Fitting an antibody Fv to a basic surface of acylphosphatase

A surface rich in lysine and arginine poses an awkward problem, because a binder must displace water from charged groups and compensate for it. At this site on acylphosphatase, a small enzyme that hydrolyses acyl phosphates, those charges lie among aromatic rings and a glycine-containing loop, so charge, shape and backbone hydrogen bonding all come into play.

Target sequence: MSADLLSVDFEVFGKVQGVFFRKYTQSEAKKLGLVGWVRNTAAGTVQGRVQGPGDQVRQMQEWLKTTGSPQSRIVQAQFTNEQKVQALDFTDFQVVRT

Starting antibody Fv: VH: QVQLQQSGPRLVRPSQTLSLTCAISGDSISSSAEGWSWIRQSPSRGLEWLGRTFFVGLQDNDYAVSVKSRITVNPDTSRNQFTLQLNSVTPEDTALYYCARINLDDPPRDIWGQGTLVTVSS VL: QSALTQPASVSGSPGQSITISCTGTSSIVGFIDFVSWYQQHPDKAPKVLLYEVDMRPSGVSSRFSGSKSGNTASLTISGLQAEDQADYHCSSLAENSSLVFGGGTKLTVL

All structures and binding outcomes here came from computation, not experiment. Binder residues are marked HC (heavy chain) or LC (light chain), and unmarked residues belong to the target. Numbering is sequential along each chain.

In the starting model, the second HC binding loop, CDR-H2, faced Lys15, Gln17, Gly18 and Arg73, while CDR-H3 met Gly18, Phe20, Arg22 and Arg97. The LC also lay against Phe20 and reached the helical residues Lys23 and Tyr24. This design was the current lead at the outset, and substitutions were carried forward only when a variant was predicted to improve on the current lead.

With HC Val56→Asp, HC Asp105→Ile and LC Ser97→Tyr, predicted association deteriorated sharply. HC Val56 had rested on Gln17, and LC Ser97 had grazed Gln71. HC Asp105, in CDR-H3, had hydrogen-bonded to the backbone of Gly18 and Phe20 and formed a salt bridge with Arg22. An isoleucine side chain can do neither, a plausible cost, although the variant could not be placed reliably on the target.

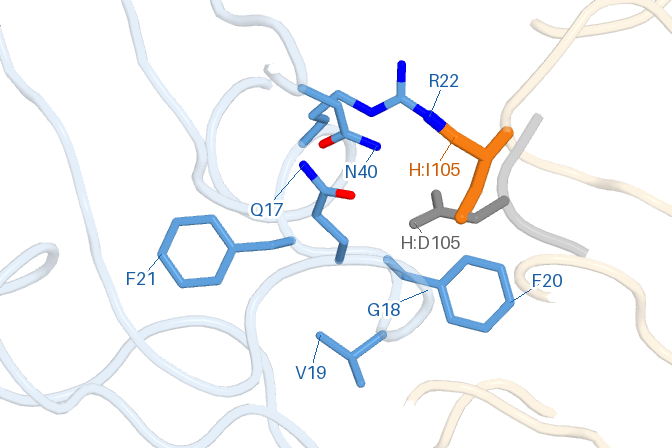
HC Asp105→Ile is shown near Gly18, Phe20 and Arg22, with the old side chain gray, the new one orange and target residues blue. Throughout, dashed lines are the polar contacts of just the one model drawn; the description keeps to bonds found in a majority of the models.

The binder bearing HC Asp60→Glu, LC Phe34→Leu and LC Glu52→Arg greatly underperformed the current lead in prediction. HC Asp60 had paired with Lys15 and Arg73, LC Glu52 with Lys23 and Arg97, and LC Phe34 had touched Phe20, Lys23 and Tyr24. No dependable complex emerged, but placing arginine between positive charges may have turned attraction into repulsion.

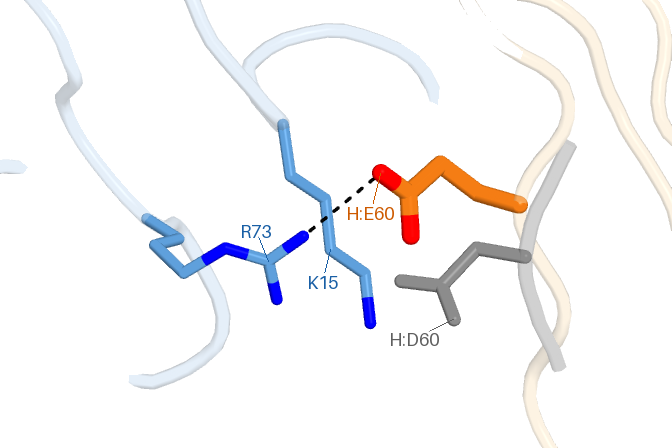
HC Asp60→Glu is shown with Lys15 and Arg73.

Modelled binding by the HC Asp105→Thr, LC Phe34→Pro and LC Ser97→Asp variant trailed far behind that of the current lead. Its contacts were uncertain. Threonine is polar but lacks the carboxylate that had engaged the Gly18 loop, and proline may have distorted CDR-L1 beside Phe20. The effect of an acid near Gln71 could not be separated from these.

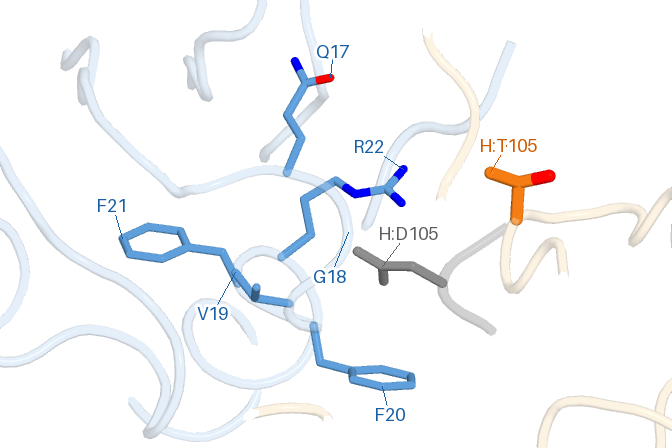
HC Asp105→Thr is laid onto the earlier design's pose, beside Gly18, Phe20 and Arg22.

With HC Arg52→Ile and HC Leu104→Tyr, computed association weakened greatly. HC Arg52, in CDR-H2, had donated a hydrogen bond to the Gly18 backbone, which isoleucine's side chain cannot do. HC Leu104 had lain against Phe20, where tyrosine would add bulk and a hydroxyl. Without a trustworthy structure, either substitution remained suspect.

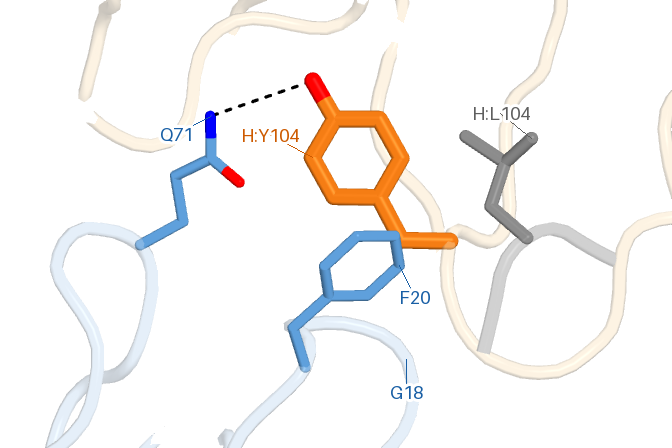
HC Leu104→Tyr is shown with Gly18, Phe20 and Gln71.

The binder bearing HC Leu104→Phe and LC Leu93→Ile was predicted to perform like the current lead. Both new side chains pressed against Phe20, as the leucines had, suggesting that this ring accepts hydrophobic partners of different shapes. HC Glu34 gained contact with Gly18 and HC Asp105 a backbone hydrogen bond to Arg97, without evident benefit.

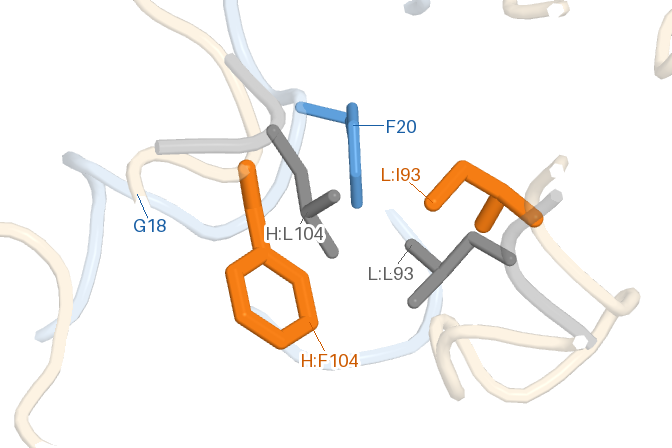
HC Leu104→Phe and LC Leu93→Ile are shown with Gly18 and Phe20.

Predicted binding by the HC Leu58→Phe and LC Glu52→Ser variant trailed that of the current lead. HC Leu58 had only brushed Arg73, whereas LC Glu52, in CDR-L2, had bridged Lys23 and Arg97. Losing that charge seemed the likelier cost, though the new geometry was unresolved.

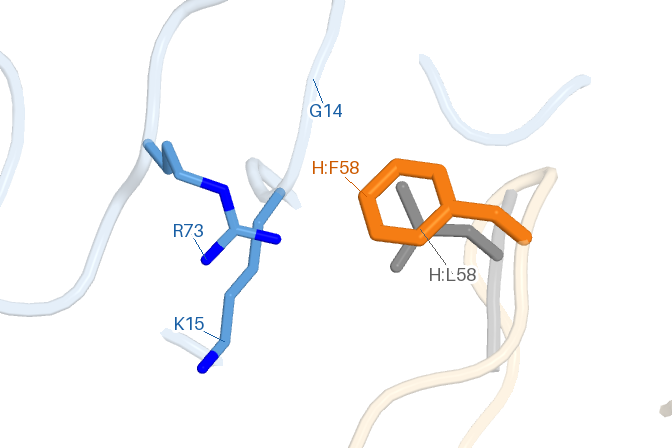
HC Leu58→Phe is shown with Gly14, Lys15 and Arg73.

With HC Arg52→Ala, HC Gly57→Val and LC Phe31→Tyr, modelled association deteriorated severely. Alanine could not supply the arginine's hydrogen bond to Gly18. Valine added bulk where glycine had skimmed Ala43 and Gly44, and tyrosine added a hydroxyl to a ring that had met Tyr24 and Pro70. The model was too uncertain to distinguish these effects.

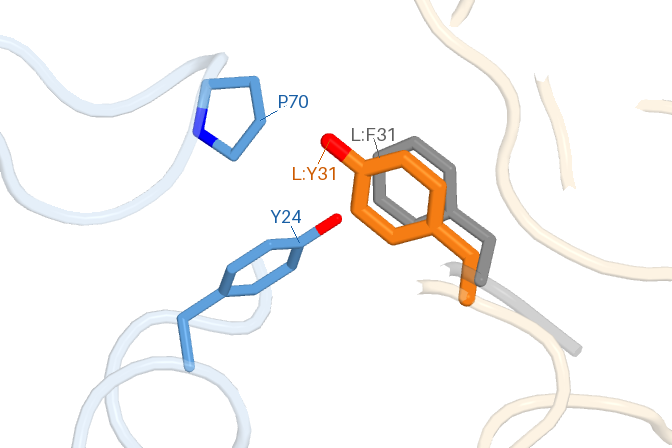
LC Phe31→Tyr is laid onto the earlier design's pose, beside Tyr24 and Pro70.

The binder bearing LC Phe34→Val and LC Ser98→Pro outperformed the current lead in prediction. Valine, in CDR-L1, kept the contact with Phe20 but gave up Lys23 and Tyr24. Proline, in CDR-L3, settled against Gln71, whereas serine had lacked a lasting partner. The smaller side chain may have eased crowding, or proline may have stiffened its loop. Both substitutions were carried forward.

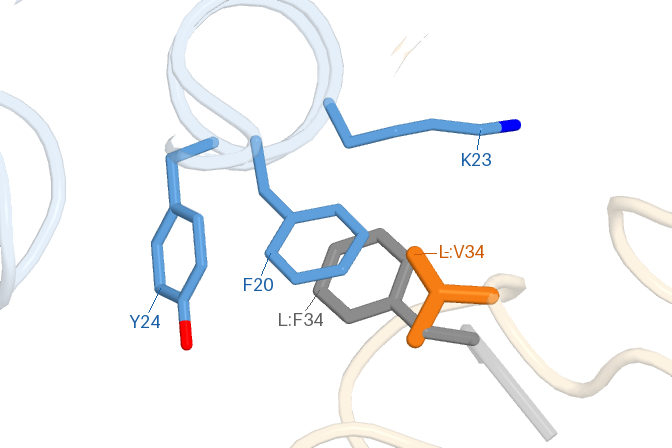
LC Phe34→Val is shown with Phe20, Lys23 and Tyr24.

Computed binding by the LC Met55→Leu and LC Leu93→Glu variant surpassed that of the current lead. Leucine at LC position 93 had touched Phe20; glutamate kept that contact, extended to Tyr24 and hydrogen-bonded to it. Its methylene groups can lie against a ring while its carboxylate accepts a bond from a tyrosine hydroxyl, which may explain the gain. LC position 55 had no steady contact before or after. Elsewhere, HC Asp60 packed against Lys15 and LC Pro98 left Gln71. This variant became the current lead.

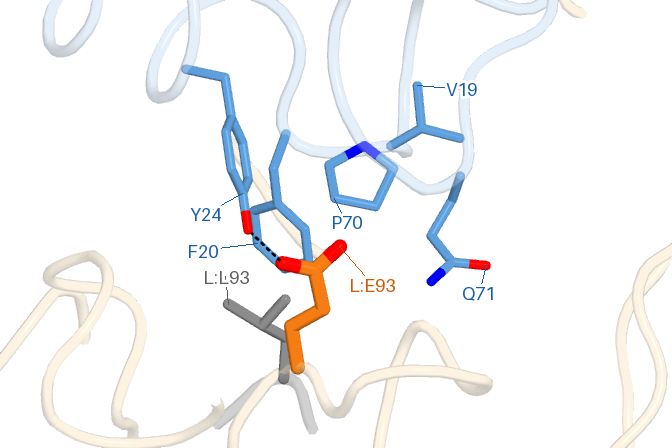
LC Leu93→Glu is shown with Phe20, Tyr24 and Gln71.

With HC Gly35→Phe and LC Ile28→Met, predicted association seemed to hold. The new CDR-H1 ring covered Gln17 and Gly18, which glycine had not reached, while LC position 28 stayed out of contact. HC Asp105 gained a hydrogen bond to Asn40, but HC Val56 left Gln17 and HC Asp60 lost its salt bridge to Lys15. Gains and losses may have cancelled, and neither substitution was kept.

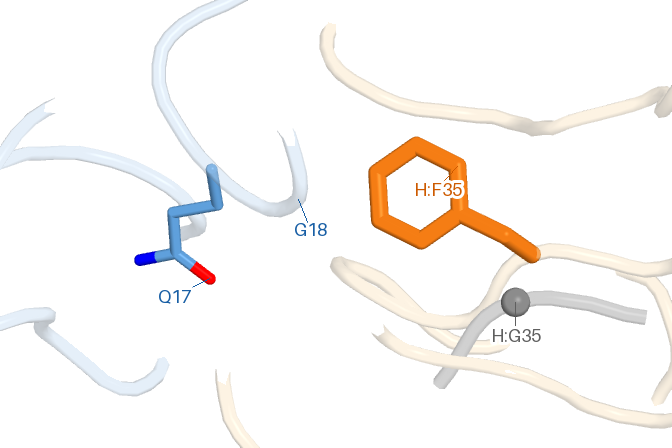
HC Gly35→Phe is shown with Gln17 and Gly18.

The binder bearing HC Leu104→Asn, HC Asp106→Ser and HC Pro107→Gly was predicted to underperform the current lead. Asparagine still met Phe20, though as a more polar partner. Serine gave up salt bridges to Arg22 and Arg97, and glycine lost the proline's contact with Arg97. Poorer hydrophobic packing, lost charge and a looser CDR-H3 could each have contributed.

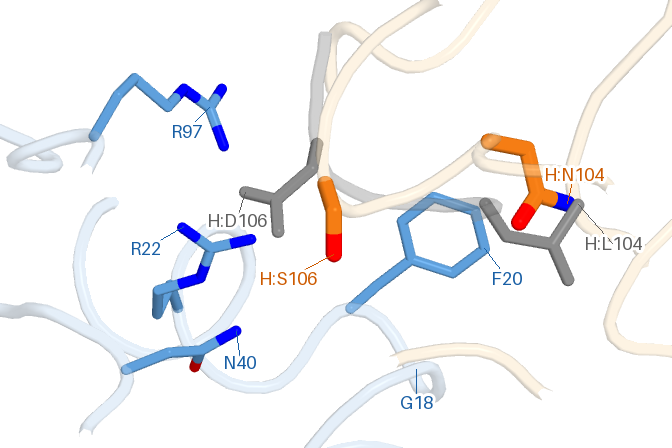
HC Asp106→Ser and HC Leu104→Asn are shown with Phe20, Arg22 and Arg97.

Modelled binding by the HC Arg52→Tyr, HC Asp106→Asn and LC Phe31→Leu variant fell far below that of the current lead. Tyrosine packed against and hydrogen-bonded to Lys15, in place of the arginine's bond to Gly18. Neutral asparagine lost the pairing with Arg22 and Arg97, and leucine scarcely reached Tyr24. The new Lys15 contacts apparently could not offset such widespread losses.

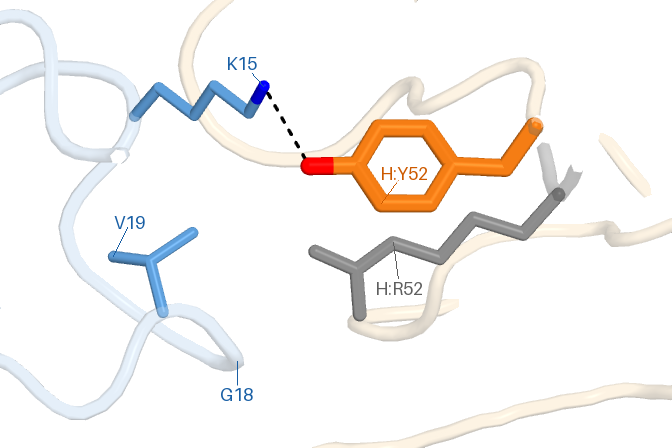
HC Arg52→Tyr is shown with Lys15, Gly18 and Val19.

With HC Ala33→Tyr and HC Asp105→Tyr, computed association deteriorated steeply. HC Ala33 had made no lasting contact, whereas HC Asp105 had fitted against Gly18, Phe20 and Arg22. A large neutral ring probably suited that spot poorly, but no credible arrangement was available to confirm it.

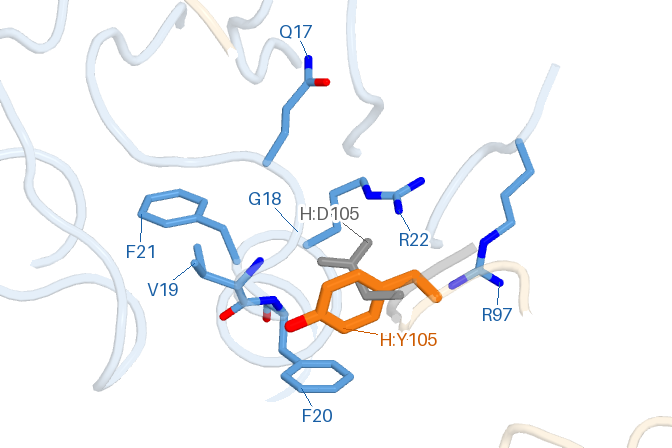
HC Asp105→Tyr is laid onto the earlier design's pose, beside Gly18, Phe20 and Arg22.

The binder bearing HC Gly57→Leu and HC Pro107→Tyr performed like the current lead in prediction. Leucine remained at the fringe, near Gly14, Ala43 and Gly44. Tyrosine lost the proline's contact with Arg97, HC Asp106 lost its salt bridge to Arg22, and LC Val34 replaced LC Ile32 against Lys23. Those CDR-H3 contacts therefore seemed dispensable here, and the current lead stood.

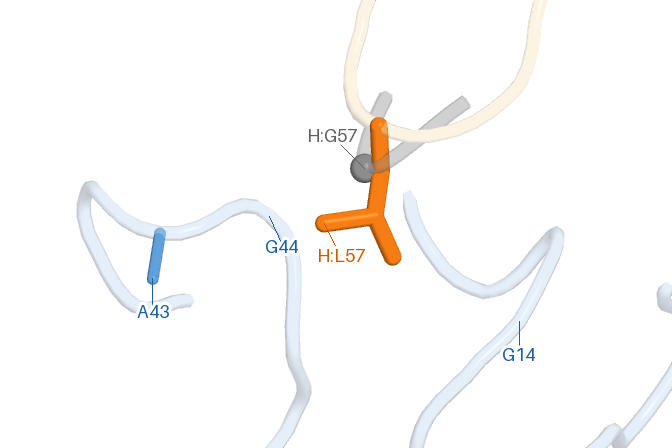
HC Gly57→Leu is shown with Gly14, Ala43 and Gly44.

Predicted binding by the HC Ala33→Thr, HC Gly35→Phe and LC Phe31→Lys variant surpassed that of the current lead. In CDR-H1, threonine newly reached Ala42 and phenylalanine covered Gln17 and Gly18. Lysine preserved the contact with Tyr24, presumably through its hydrocarbon stem. HC Asp105 gained a hydrogen bond to Asn40 while losing its Arg22 salt bridge and its packing against Phe20. Since HC Phe35 had earlier brought no net gain in other company, the benefit may have required one or both new companions. All three were carried forward.

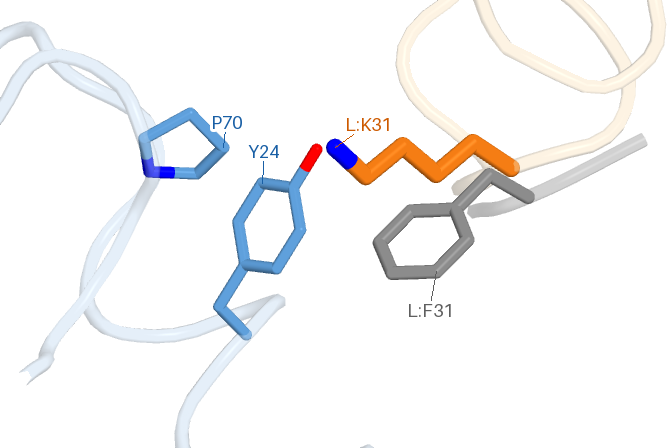
LC Phe31→Lys is shown with Tyr24 and Pro70.

With HC Gly57→Ala, HC Asp105→Ser and LC Leu55→Glu, modelled association worsened greatly. Alanine packed against Gly44, which glycine had only skimmed. Serine hydrogen-bonded to Arg22 but lost the aspartate's bonds to Asn40 and the backbone of Gly18 and Phe20, probably a major cost. LC Leu55 had by now come to rest on Arg97, and glutamate lost that contact despite its complementary charge. CDR-H2 also lost packing against Gly14 and Lys15.

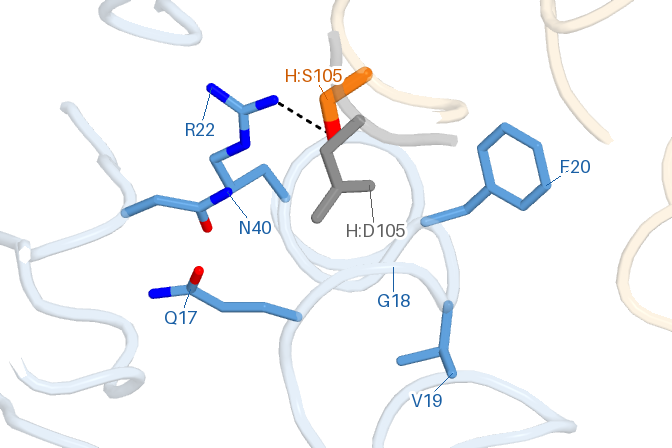
HC Asp105→Ser is shown with Gly18, Phe20, Arg22 and Asn40.

The binder bearing HC Phe35→Thr and LC Asp33→Ile was predicted to underperform the current lead by a wide margin. Threonine did not reach Gln17 and Gly18 as the ring had. Isoleucine packed against Lys23, which aspartate had merely brushed, but LC Lys31 left Tyr24 and LC Ile32 left Lys23. The missing ring, the disturbed CDR-L1 and the removal of an acid near a lysine were all plausible causes.

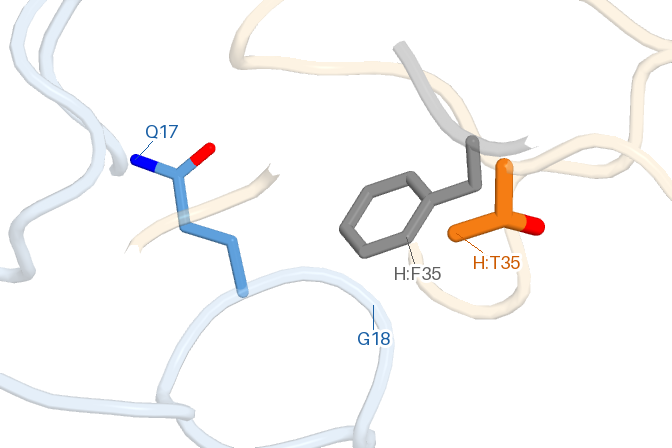
HC Phe35→Thr is shown with Gln17 and Gly18.

Computed binding by the HC Asp105→Tyr and LC Asn96→Asp variant lagged far behind that of the current lead. Tyrosine lay against Phe20 and kept the main-chain hydrogen bond to Arg22, but the aspartate's bonds to Gly18, Phe20 and Asn40 vanished. LC position 96 grazed Gln71 before and after, so the HC substitution was the likelier cause. A restored salt bridge between HC Asp106 and Arg22 did not compensate.

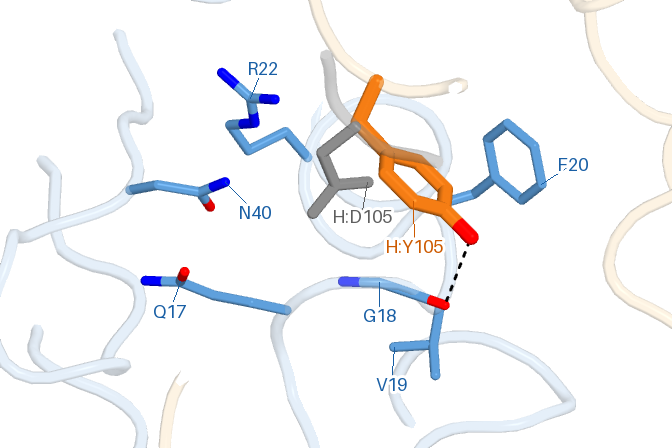
HC Asp105→Tyr is shown with Gly18, Phe20, Arg22 and Asn40.

The best design overall combined HC Ala33→Thr and HC Gly35→Phe with LC Phe31→Lys, LC Phe34→Val, LC Met55→Leu, LC Leu93→Glu and LC Ser98→Pro. Its predicted binding was far better than that of the starting design, and its interface was modelled with confidence.

Final sequence: VH: QVQLQQSGPRLVRPSQTLSLTCAISGDSISSSTEFWSWIRQSPSRGLEWLGRTFFVGLQDNDYAVSVKSRITVNPDTSRNQFTLQLNSVTPEDTALYYCARINLDDPPRDIWGQGTLVTVSS VL: QSALTQPASVSGSPGQSITISCTGTSSIVGKIDVVSWYQQHPDKAPKVLLYEVDLRPSGVSSRFSGSKSGNTASLTISGLQAEDQADYHCSSEAENSPLVFGGGTKLTVL

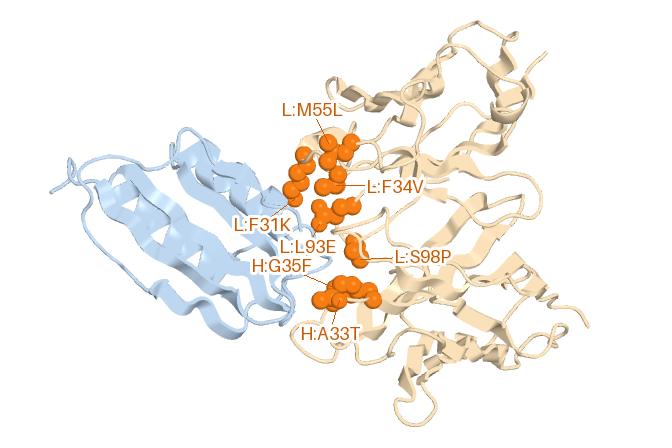
The whole final complex is shown with the target pale blue, the binder pale orange and the side chains that differ from the start as orange spheres.

The predictions favored a binder that grips the backbone of the Gly18 loop, with aspartate at HC position 105 and arginine at HC position 52. Every variant replacing either fared far worse, although none changed these positions alone. For the aspartate, hydrogen bonding seemed more important than the Arg22 salt bridge, which the best design lacked. Around this centre, the favored design kept acids facing basic residues: HC Asp60 at Lys15 and Arg73, HC Asp62 at Lys15, and LC Glu52 at Lys23 and Arg97.

The predictions also favored hydrophobic partners for Phe20, namely leucine or phenylalanine at HC position 104 and a compact valine at LC position 34. Tyr24 was well served by LC Glu93, which both packed and hydrogen-bonded, and by the long LC Lys31. HC Thr33 and HC Phe35 extended the interface over Ala42, Gln17 and Gly18. With the caution that substitutions always came in groups, the models argued against replacing the backbone-binding residues, removing or reversing acids near the target's positive charges, and shrinking the ring at HC position 35 once it was in place.